Client: Which surface of the target does this nanobody cover?

Consultant: It covers the N-terminal helical region, a neighbouring strand and helix, and the leucine-rich tail of a DUF5678 domain-containing protein from unclassified Candidatus Altiarchaeales. All structures and outcomes here are computed rather than measured, and real binding may differ.

Client: The target sequence is: MTEEFLYFKRHLSELEKRYGGEVIAISDKKVIAHGKDMNKVYEDARTIVGNKHIFVTEIPKEKELLIL

The starting nanobody is: QVQLVESGGGSVQAGGSLRLSCVASGDTDRILKAGWFRQAPGKEREGVAALKVSDGSTYYADSVKGRFTVSLDNAKNTVYLQMNSLKPEDTALYYCAARAINGYGDKPSRSKTYWGQGTQVTVSA

Modelled complex:
Amino acid sequence: MTEEFLYFKRHLSELEKRYGGEVIAISDKKVIAHGKDMNKVYEDARTIVGNKHIFVTEIPKEKELLIL
Amino acid sequence: QVQLVESGGGSVQAGGSLRLSCVASGDTDRILKAGWFRQAPGKEREGVAALKVSDGSTYYADSVKGRFTVSLDNAKNTVYLQMNSLKPEDTALYYCAARAINGYGDKPSRSKTYWGQGTQVTVSA
Repeated sequence: MTEEFLYFKRHLSELEKRYGGEVIAISDKKVIAHGKDMNKVYEDARTIVGNKHIFVTEIPKEKELLIL
Repeated sequence: QVQLVESGGGSVQAGGSLRLSCVASGDTDRILKAGWFRQAPGKEREGVAALKVSDGSTYYADSVKGRFTVSLDNAKNTVYLQMNSLKPEDTALYYCAARAINGYGDKPSRSKTYWGQGTQVTVSA
């Protein structure tokens, strides 16, 4: 389990509130890029950190919890 | 990969109680949310209760608020649904579901919902 995934899991509620409906990229224990387009977010994150490990994922909107 | 197995269903009279259990196995550390859905004959499946693993926050359908409680035992990888004050309209096949991250590495990840086989709850008048 990577440090980026652990950060994501620990902060999931905060991230859902702030970035619900978007894609985020995590590196160095922080969100380094976000937006609506997954490819763009990945490219932005890669530009910022180069070869460092990143974790890129969509964030569903909070009100969709019962939809799973 | 996550596998979910429900148990605890059965028949009970109106006003009674049942507790459903859902044991998760596999990549359980990747589970973000877990919960319960139900489907009565001739009806669409509906969400009943859910919880978020990270902080334990819970969500309920209006029809079950105050009567049903969802909970998690992390040590046993088990999600429970305590159903009190049961009514005939609660009769349904109850499914456990979990949303988990599907994939690791530098490539973008998506989540996937995993389902159990269902356990029948029948509430007689």

Numbering is sequential along each chain, not by an antibody scheme. The first step gives the binder arginine in place of Asp29, asparagine in place of Ser54 and asparagine in place of Asp106. What happens?

Consultant: Affinity is expected to stay about level, so the start remains the working design. Position 106 trades a salt bridge with target Arg46 for a hydrogen bond to the target's Ile54 backbone, perhaps an even exchange. Binder Arg29 keeps the old contacts, and Asn54 rests against target Lys9.

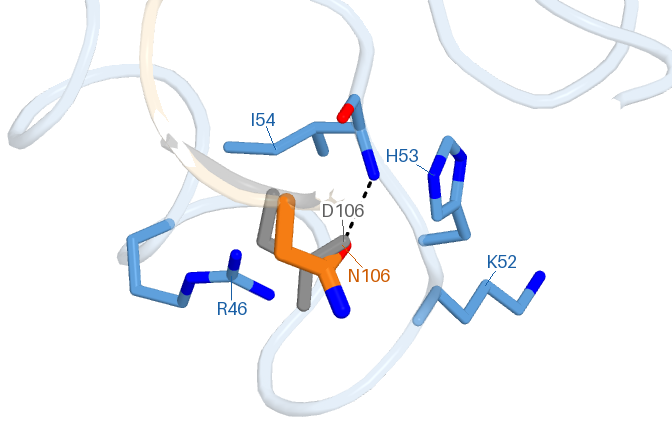
Asparagine (orange) in place of Asp106 (gray), with target Arg46, Lys52, His53 and Ile54 (blue). Each close-up shows one of several predicted models, with close polar atoms joined by dashes; the text follows the consensus of the predictions, so the two can differ.

Client: What about leucine in place of Ala50, phenylalanine in place of Arg99 and methionine in place of Pro108?

Consultant: Predicted affinity hardly moves, and none is kept. In a shifted pose, Leu50 reaches target Leu68, but position 99 loses its hydrogen bond there. Met108 retains target Tyr42 while giving up Met38 and Val56.

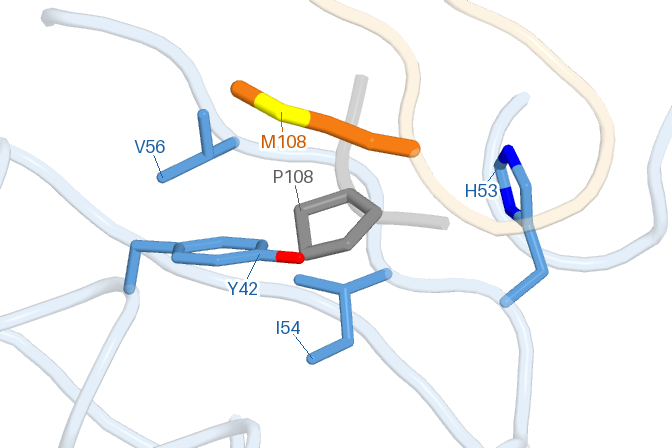
Methionine in place of Pro108 near target Tyr42 and Val56, with the old binder overlaid on the new pose.

Client: And proline in place of Leu32?

Consultant: That is expected to reduce affinity, so leucine stays. It lies against target Phe8 and Leu12. Proline may remove that hydrophobic contact or distort CDR1, but the modelled pose is too uncertain to tell.

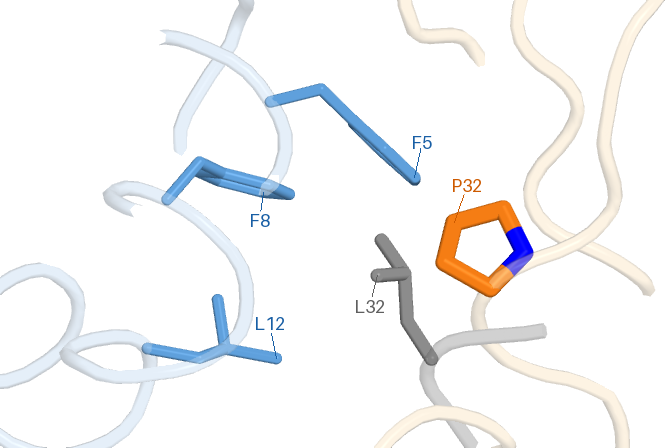
Proline in place of Leu32, with target Phe5, Phe8 and Leu12.

Client: How does glutamate in place of Tyr59 fare?

Consultant: It is expected to enhance affinity and enters the working design. Tyrosine touches target Leu65, whereas glutamate lies along Glu64, Leu65 and Leu66 and hydrogen-bonds to the Leu65 backbone. That apparently outweighs the nearby negative charge of target Glu64.

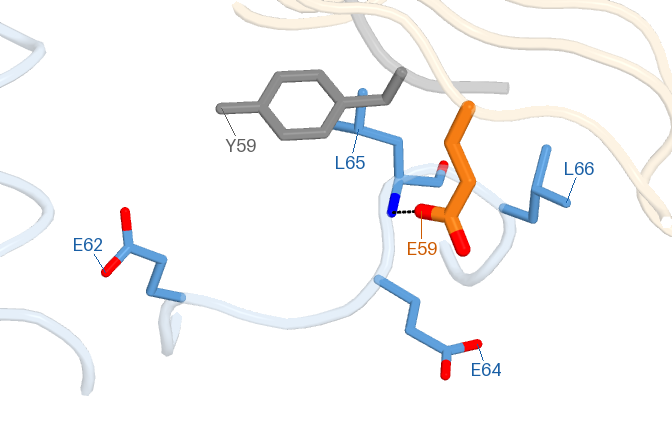
Glutamate in place of Tyr59, with target Glu64, Leu65 and Leu66.

Client: Then asparagine in place of Arg30 and valine in place of Thr113?

Consultant: Both are kept, as the pair is expected to enhance affinity. Position 30 largely releases target Phe5, which binder Leu32 picks up. Valine meets target Leu68 as threonine does and, being nonpolar, may suit it better, though neither substitution is tested alone.

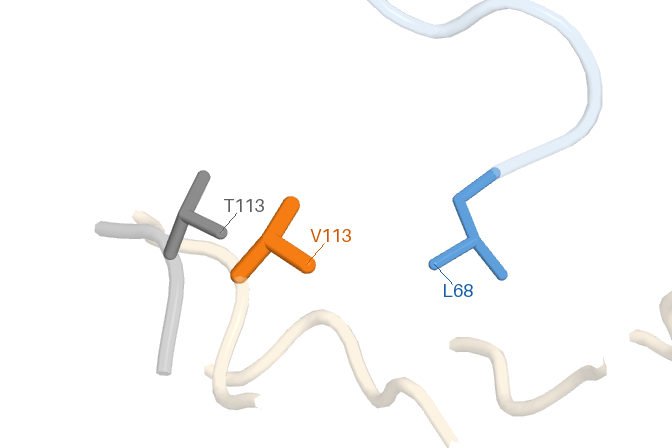
Valine in place of Thr113, with target Leu68.

Client: What comes of arginine in place of Lys33 and aspartate in place of Lys52?

Consultant: Together they are expected to enhance affinity, and they carry forward. Arg33 keeps the salt bridge to target Glu16 and adds contact with Leu12, while position 52 gives up its bonds to target Ser13 and Glu16. One positive partner for that glutamate may suffice.

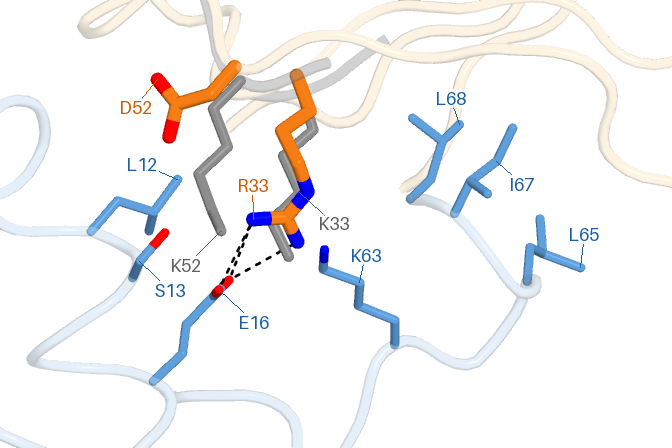
Arginine in place of Lys33 and aspartate in place of Lys52, with target Leu12, Ser13 and Glu16.

Client: Next, tyrosine in place of Glu59, leucine in place of Ile101 and valine in place of Pro108?

Consultant: This step is expected to reduce affinity sharply and is dropped. The pose shifts, and Leu101 loses most of isoleucine's contact with target Phe5 and Phe55. Tyr59 only grazes the tail, and position 108 leaves target Met38 and Val56. The blame cannot be apportioned.

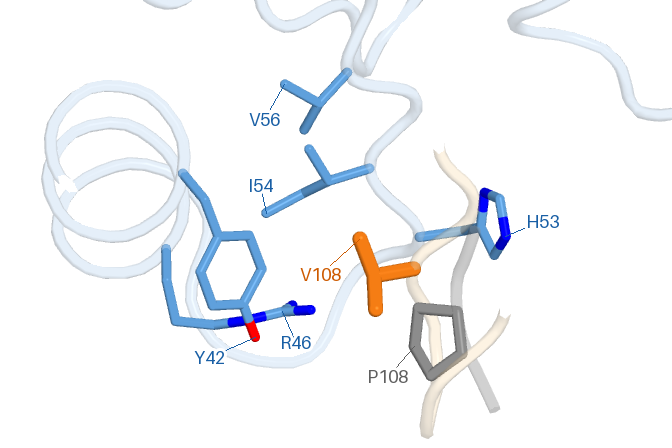
Valine in place of Pro108 near target Tyr42 and Ile54, with the old binder overlaid on the new pose.

Client: And glycine in place of Ser54, valine in place of Pro108 and lysine in place of Arg110?

Consultant: These are expected to enhance affinity, and all join the working design. Here Val108 nestles against target Met38, Val56 and Thr57, so its fit seems to depend on context. Gly54 eases away from target Lys9, and Lys110 touches target Glu58 without arginine's salt bridge.

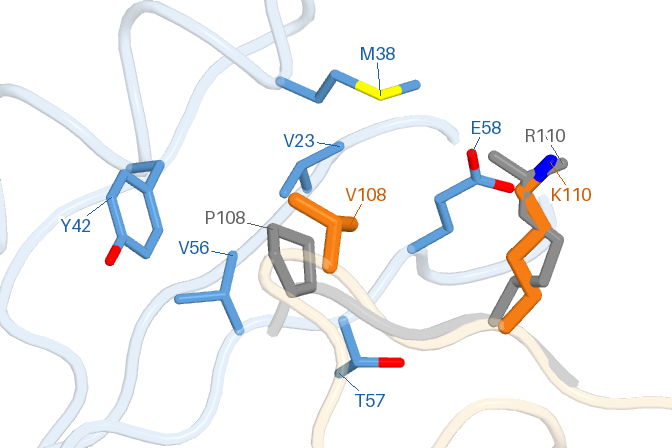
Valine in place of Pro108 and lysine in place of Arg110, with target Met38, Val56, Thr57 and Glu58.

Client: What does histidine in place of Ser109 do?

Consultant: Expected affinity is essentially unchanged, so serine stays. Both residues pair backbone to backbone with target Val56 and Glu58, which probably explains why the side chain matters little.

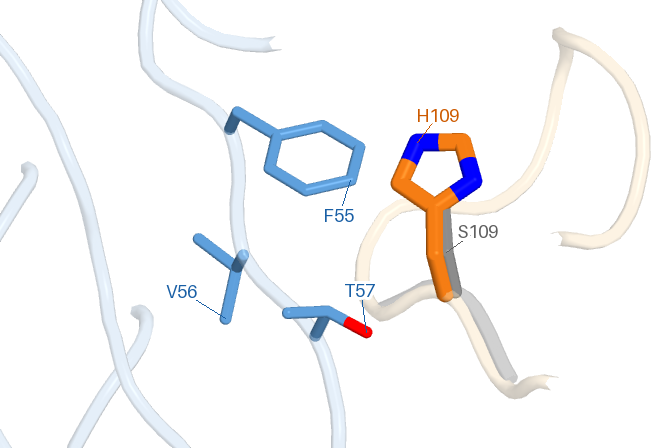
Histidine in place of Ser109, with target Phe55, Val56 and Thr57.

Client: How about glycine in place of Asn30, aspartate in place of Gly54 and arginine in place of Ala97?

Consultant: They are expected to reduce affinity greatly and are discarded. Asp54 presses against target Lys9 and Arg10, and binder Ile31 loses its backbone hydrogen bond to that lysine. Gly30 and Arg97, like their predecessors, scarcely reach the target.

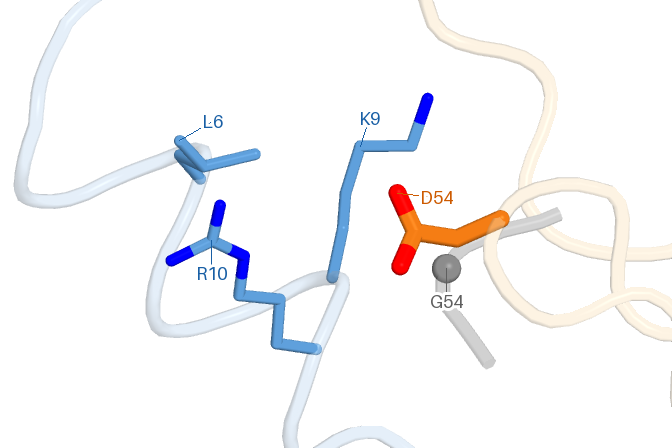
Aspartate in place of Gly54, with target Leu6, Lys9 and Arg10.

Client: Then threonine in place of Val53, tyrosine in place of Ala97 and arginine in place of Tyr104?

Consultant: This set is expected to enhance affinity and is adopted. Tyr97 reaches target Leu66, where alanine only skims the tail. That may offset Arg104 abandoning tyrosine's contacts with target Thr2, Phe5 and Phe55, but the effects are not separated. Position 53 stays peripheral.

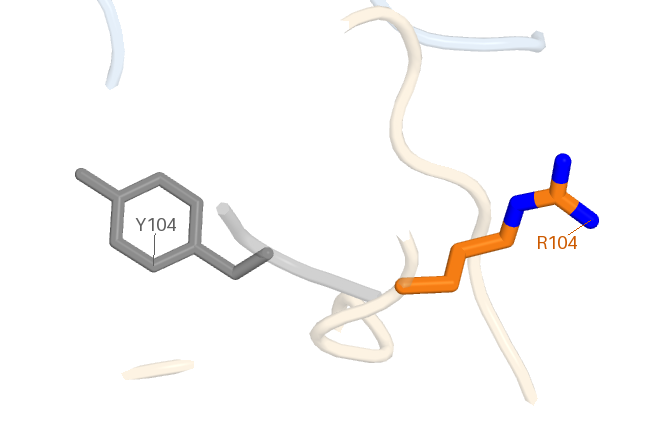
Arginine in place of Tyr104, with the old binder overlaid on the new pose and no target residue close enough to draw.

Client: What follows from serine in place of Arg33, leucine in place of Tyr97 and tyrosine in place of Val113?

Consultant: A large reduction in affinity is expected, so the working design stands. Serine, short and uncharged, loses arginine's hold on target Leu12, Ser13 and Glu16. The pose shifts, and positions 97 and 113 move from target Leu66 to neighbouring leucines.

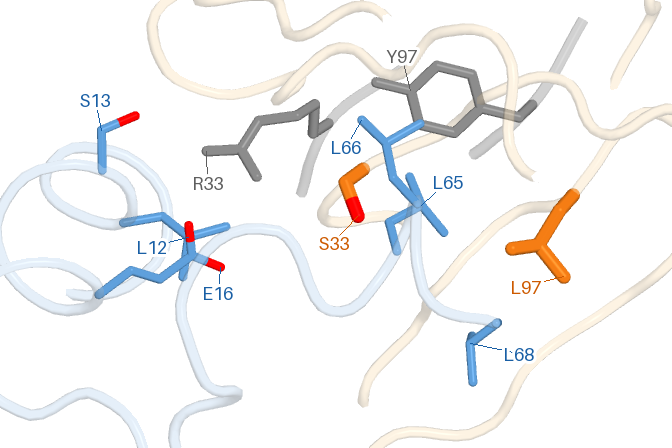
Serine in place of Arg33 and leucine in place of Tyr97, with target Leu12, Glu16 and Leu66.

Client: And lysine in place of Asp52, tyrosine in place of Glu59 and proline in place of Val108?

Consultant: Restoring these starting residues is expected to reduce affinity steeply, and none is retained. Lys52 regains its salt bridge to target Glu16, but binder Arg33 loses target Leu12 and Ser13, perhaps through competition between positive charges. Pro108 lacks valine's contact with target Thr57.

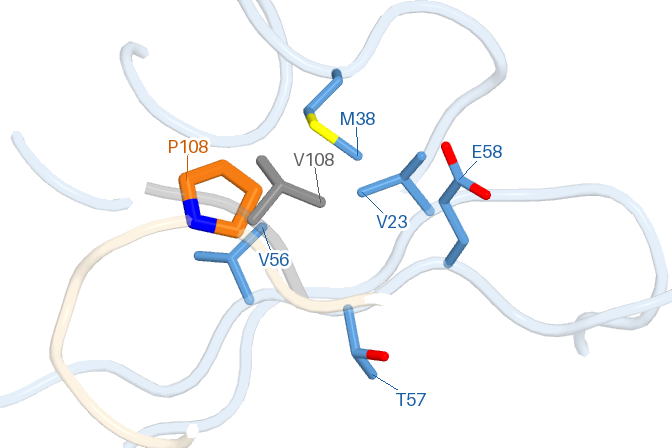
Proline in place of Val108, with target Met38, Val56 and Thr57.

Client: What about tryptophan in place of Leu32 and lysine in place of Tyr97?

Consultant: The pair is expected to reduce affinity markedly and is set aside. Trp32 still touches target Phe5, Phe8 and Leu12, but in a different pose, possibly forced by its bulk. Charged Lys97 loses the hydrophobic contact with target Leu66.

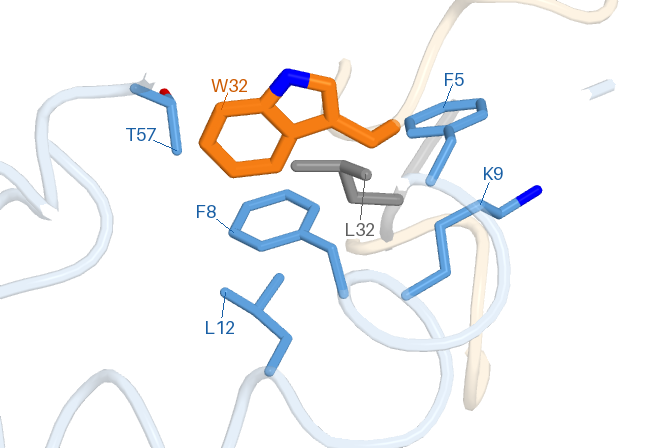
Tryptophan in place of Leu32, with target Phe5, Phe8 and Leu12.

Client: And tyrosine in place of Leu32 with leucine in place of Arg33?

Consultant: Predicted affinity falls a long way, so neither is kept. The binder shifts, Tyr32 misses target Leu12, and nonpolar Leu33 cannot replace arginine's bonds to target Ser13 and Glu16.

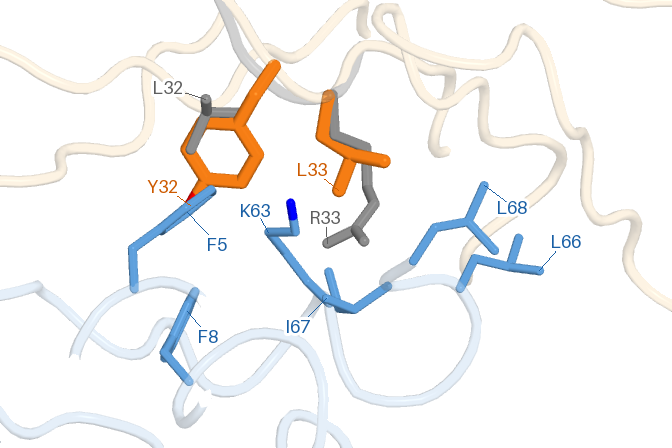
Tyrosine in place of Leu32 and leucine in place of Arg33 near target Phe5, Phe8 and Leu68, with the old binder overlaid on the new pose.

Client: How do serine in place of Asp55 and leucine in place of Ile101 fare?

Consultant: They are expected to reduce affinity and are left out. Position 55 remains marginal, while Leu101, branched differently from isoleucine, loses target Phe8. Binder Arg99 also takes over the salt bridge to target Glu16 from binder Arg33.

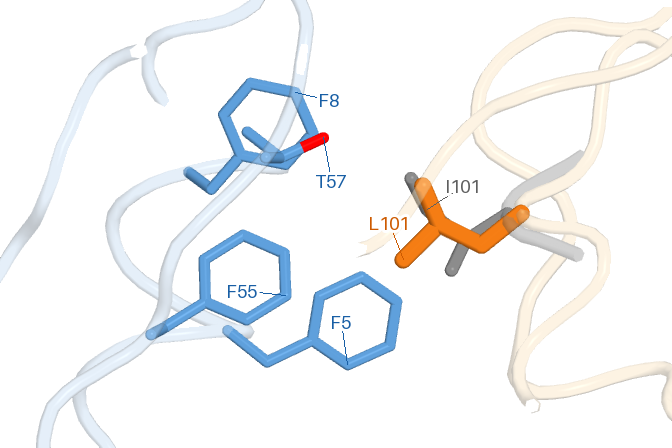
Leucine in place of Ile101, with target Phe5, Phe8 and Phe55.

Client: What of tryptophan in place of Val108?

Consultant: Valine stays, because tryptophan is expected to reduce affinity. It keeps target Met38 and Val56 and adds Asn39, but both it and binder Ser109 stop packing against target Thr57. The ring may be too large here.

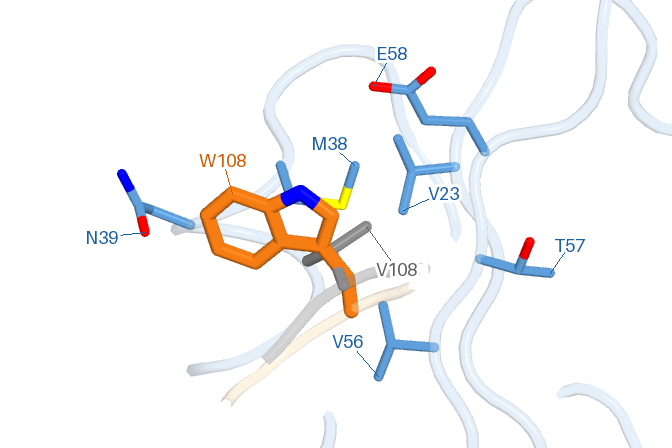
Tryptophan in place of Val108, with target Met38, Asn39, Val56 and Thr57.

Client: And aspartate in place of Gly54 alone?

Consultant: It is expected to reduce affinity severely and is rejected. An acid beside target Lys9 looks attractive, yet as that contact forms, binder Arg33 loses target Leu12, Ser13 and Glu16. The loop may need glycine's small size or flexibility. This substitution could also account for the earlier loss in combination.

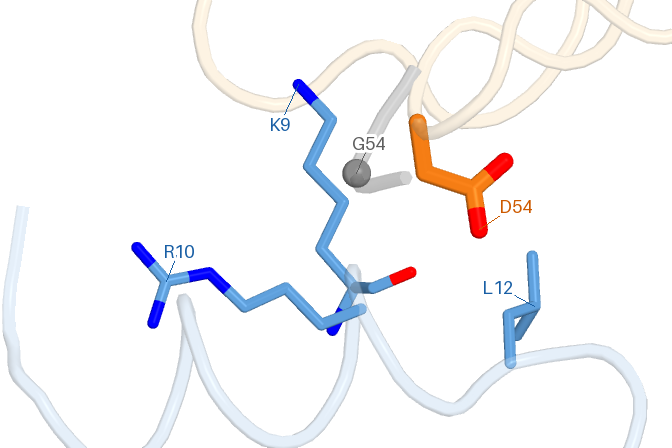
Aspartate in place of Gly54, with target Lys9, Arg10 and Leu12.

Client: Which design comes out best?

Consultant: The working design, with a confidently modelled interface and far better predicted affinity than the start, is now: QVQLVESGGGSVQAGGSLRLSCVASGDTDNILRAGWFRQAPGKEREGVAALDTGDGSTEYADSVKGRFTVSLDNAKNTVYLQMNSLKPEDTALYYCYARAINGRGDKVSKSKVYWGQGTQVTVSA

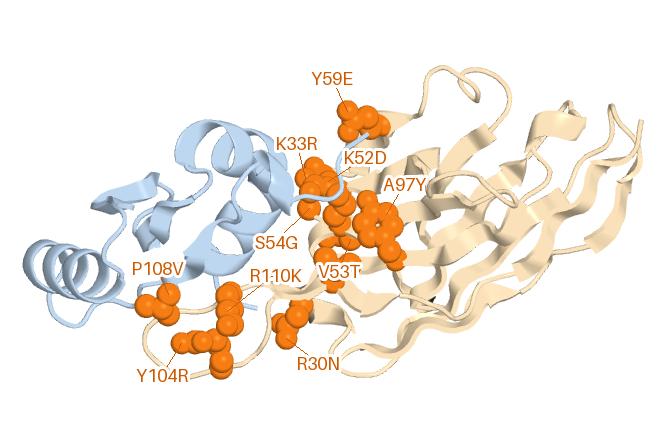
The final complex, with the target pale blue, the binder pale orange and side chains that differ from the start as orange spheres.

Client: So what does this target want from a binder?

Consultant: The predictions favor medium-sized aliphatic side chains on its hydrophobic patch: binder Leu32 against target Phe5, Phe8 and Leu12, and binder Ile101 against target Phe5, Phe8 and Phe55. Alongside, they favor Arg33 reaching target Ser13 and Glu16, with aspartate at binder position 52 and glycine at 54.

Along the target's strand, they favor compact Val108 and backbone pairing through binder position 109. The tail's leucines are covered by binder Glu59, Tyr97 and Val113, with framework Phe37 and Trp115.

In the binder, the predictions argue against proline at 32, aspartate at 54 and tryptophan at 108, each tested alone. Aromatics at 32, uncharged residues at 33, positive charge at 97 and leucine at 101 also look unfavorable, though that evidence, like most of the gains, comes from combined substitutions.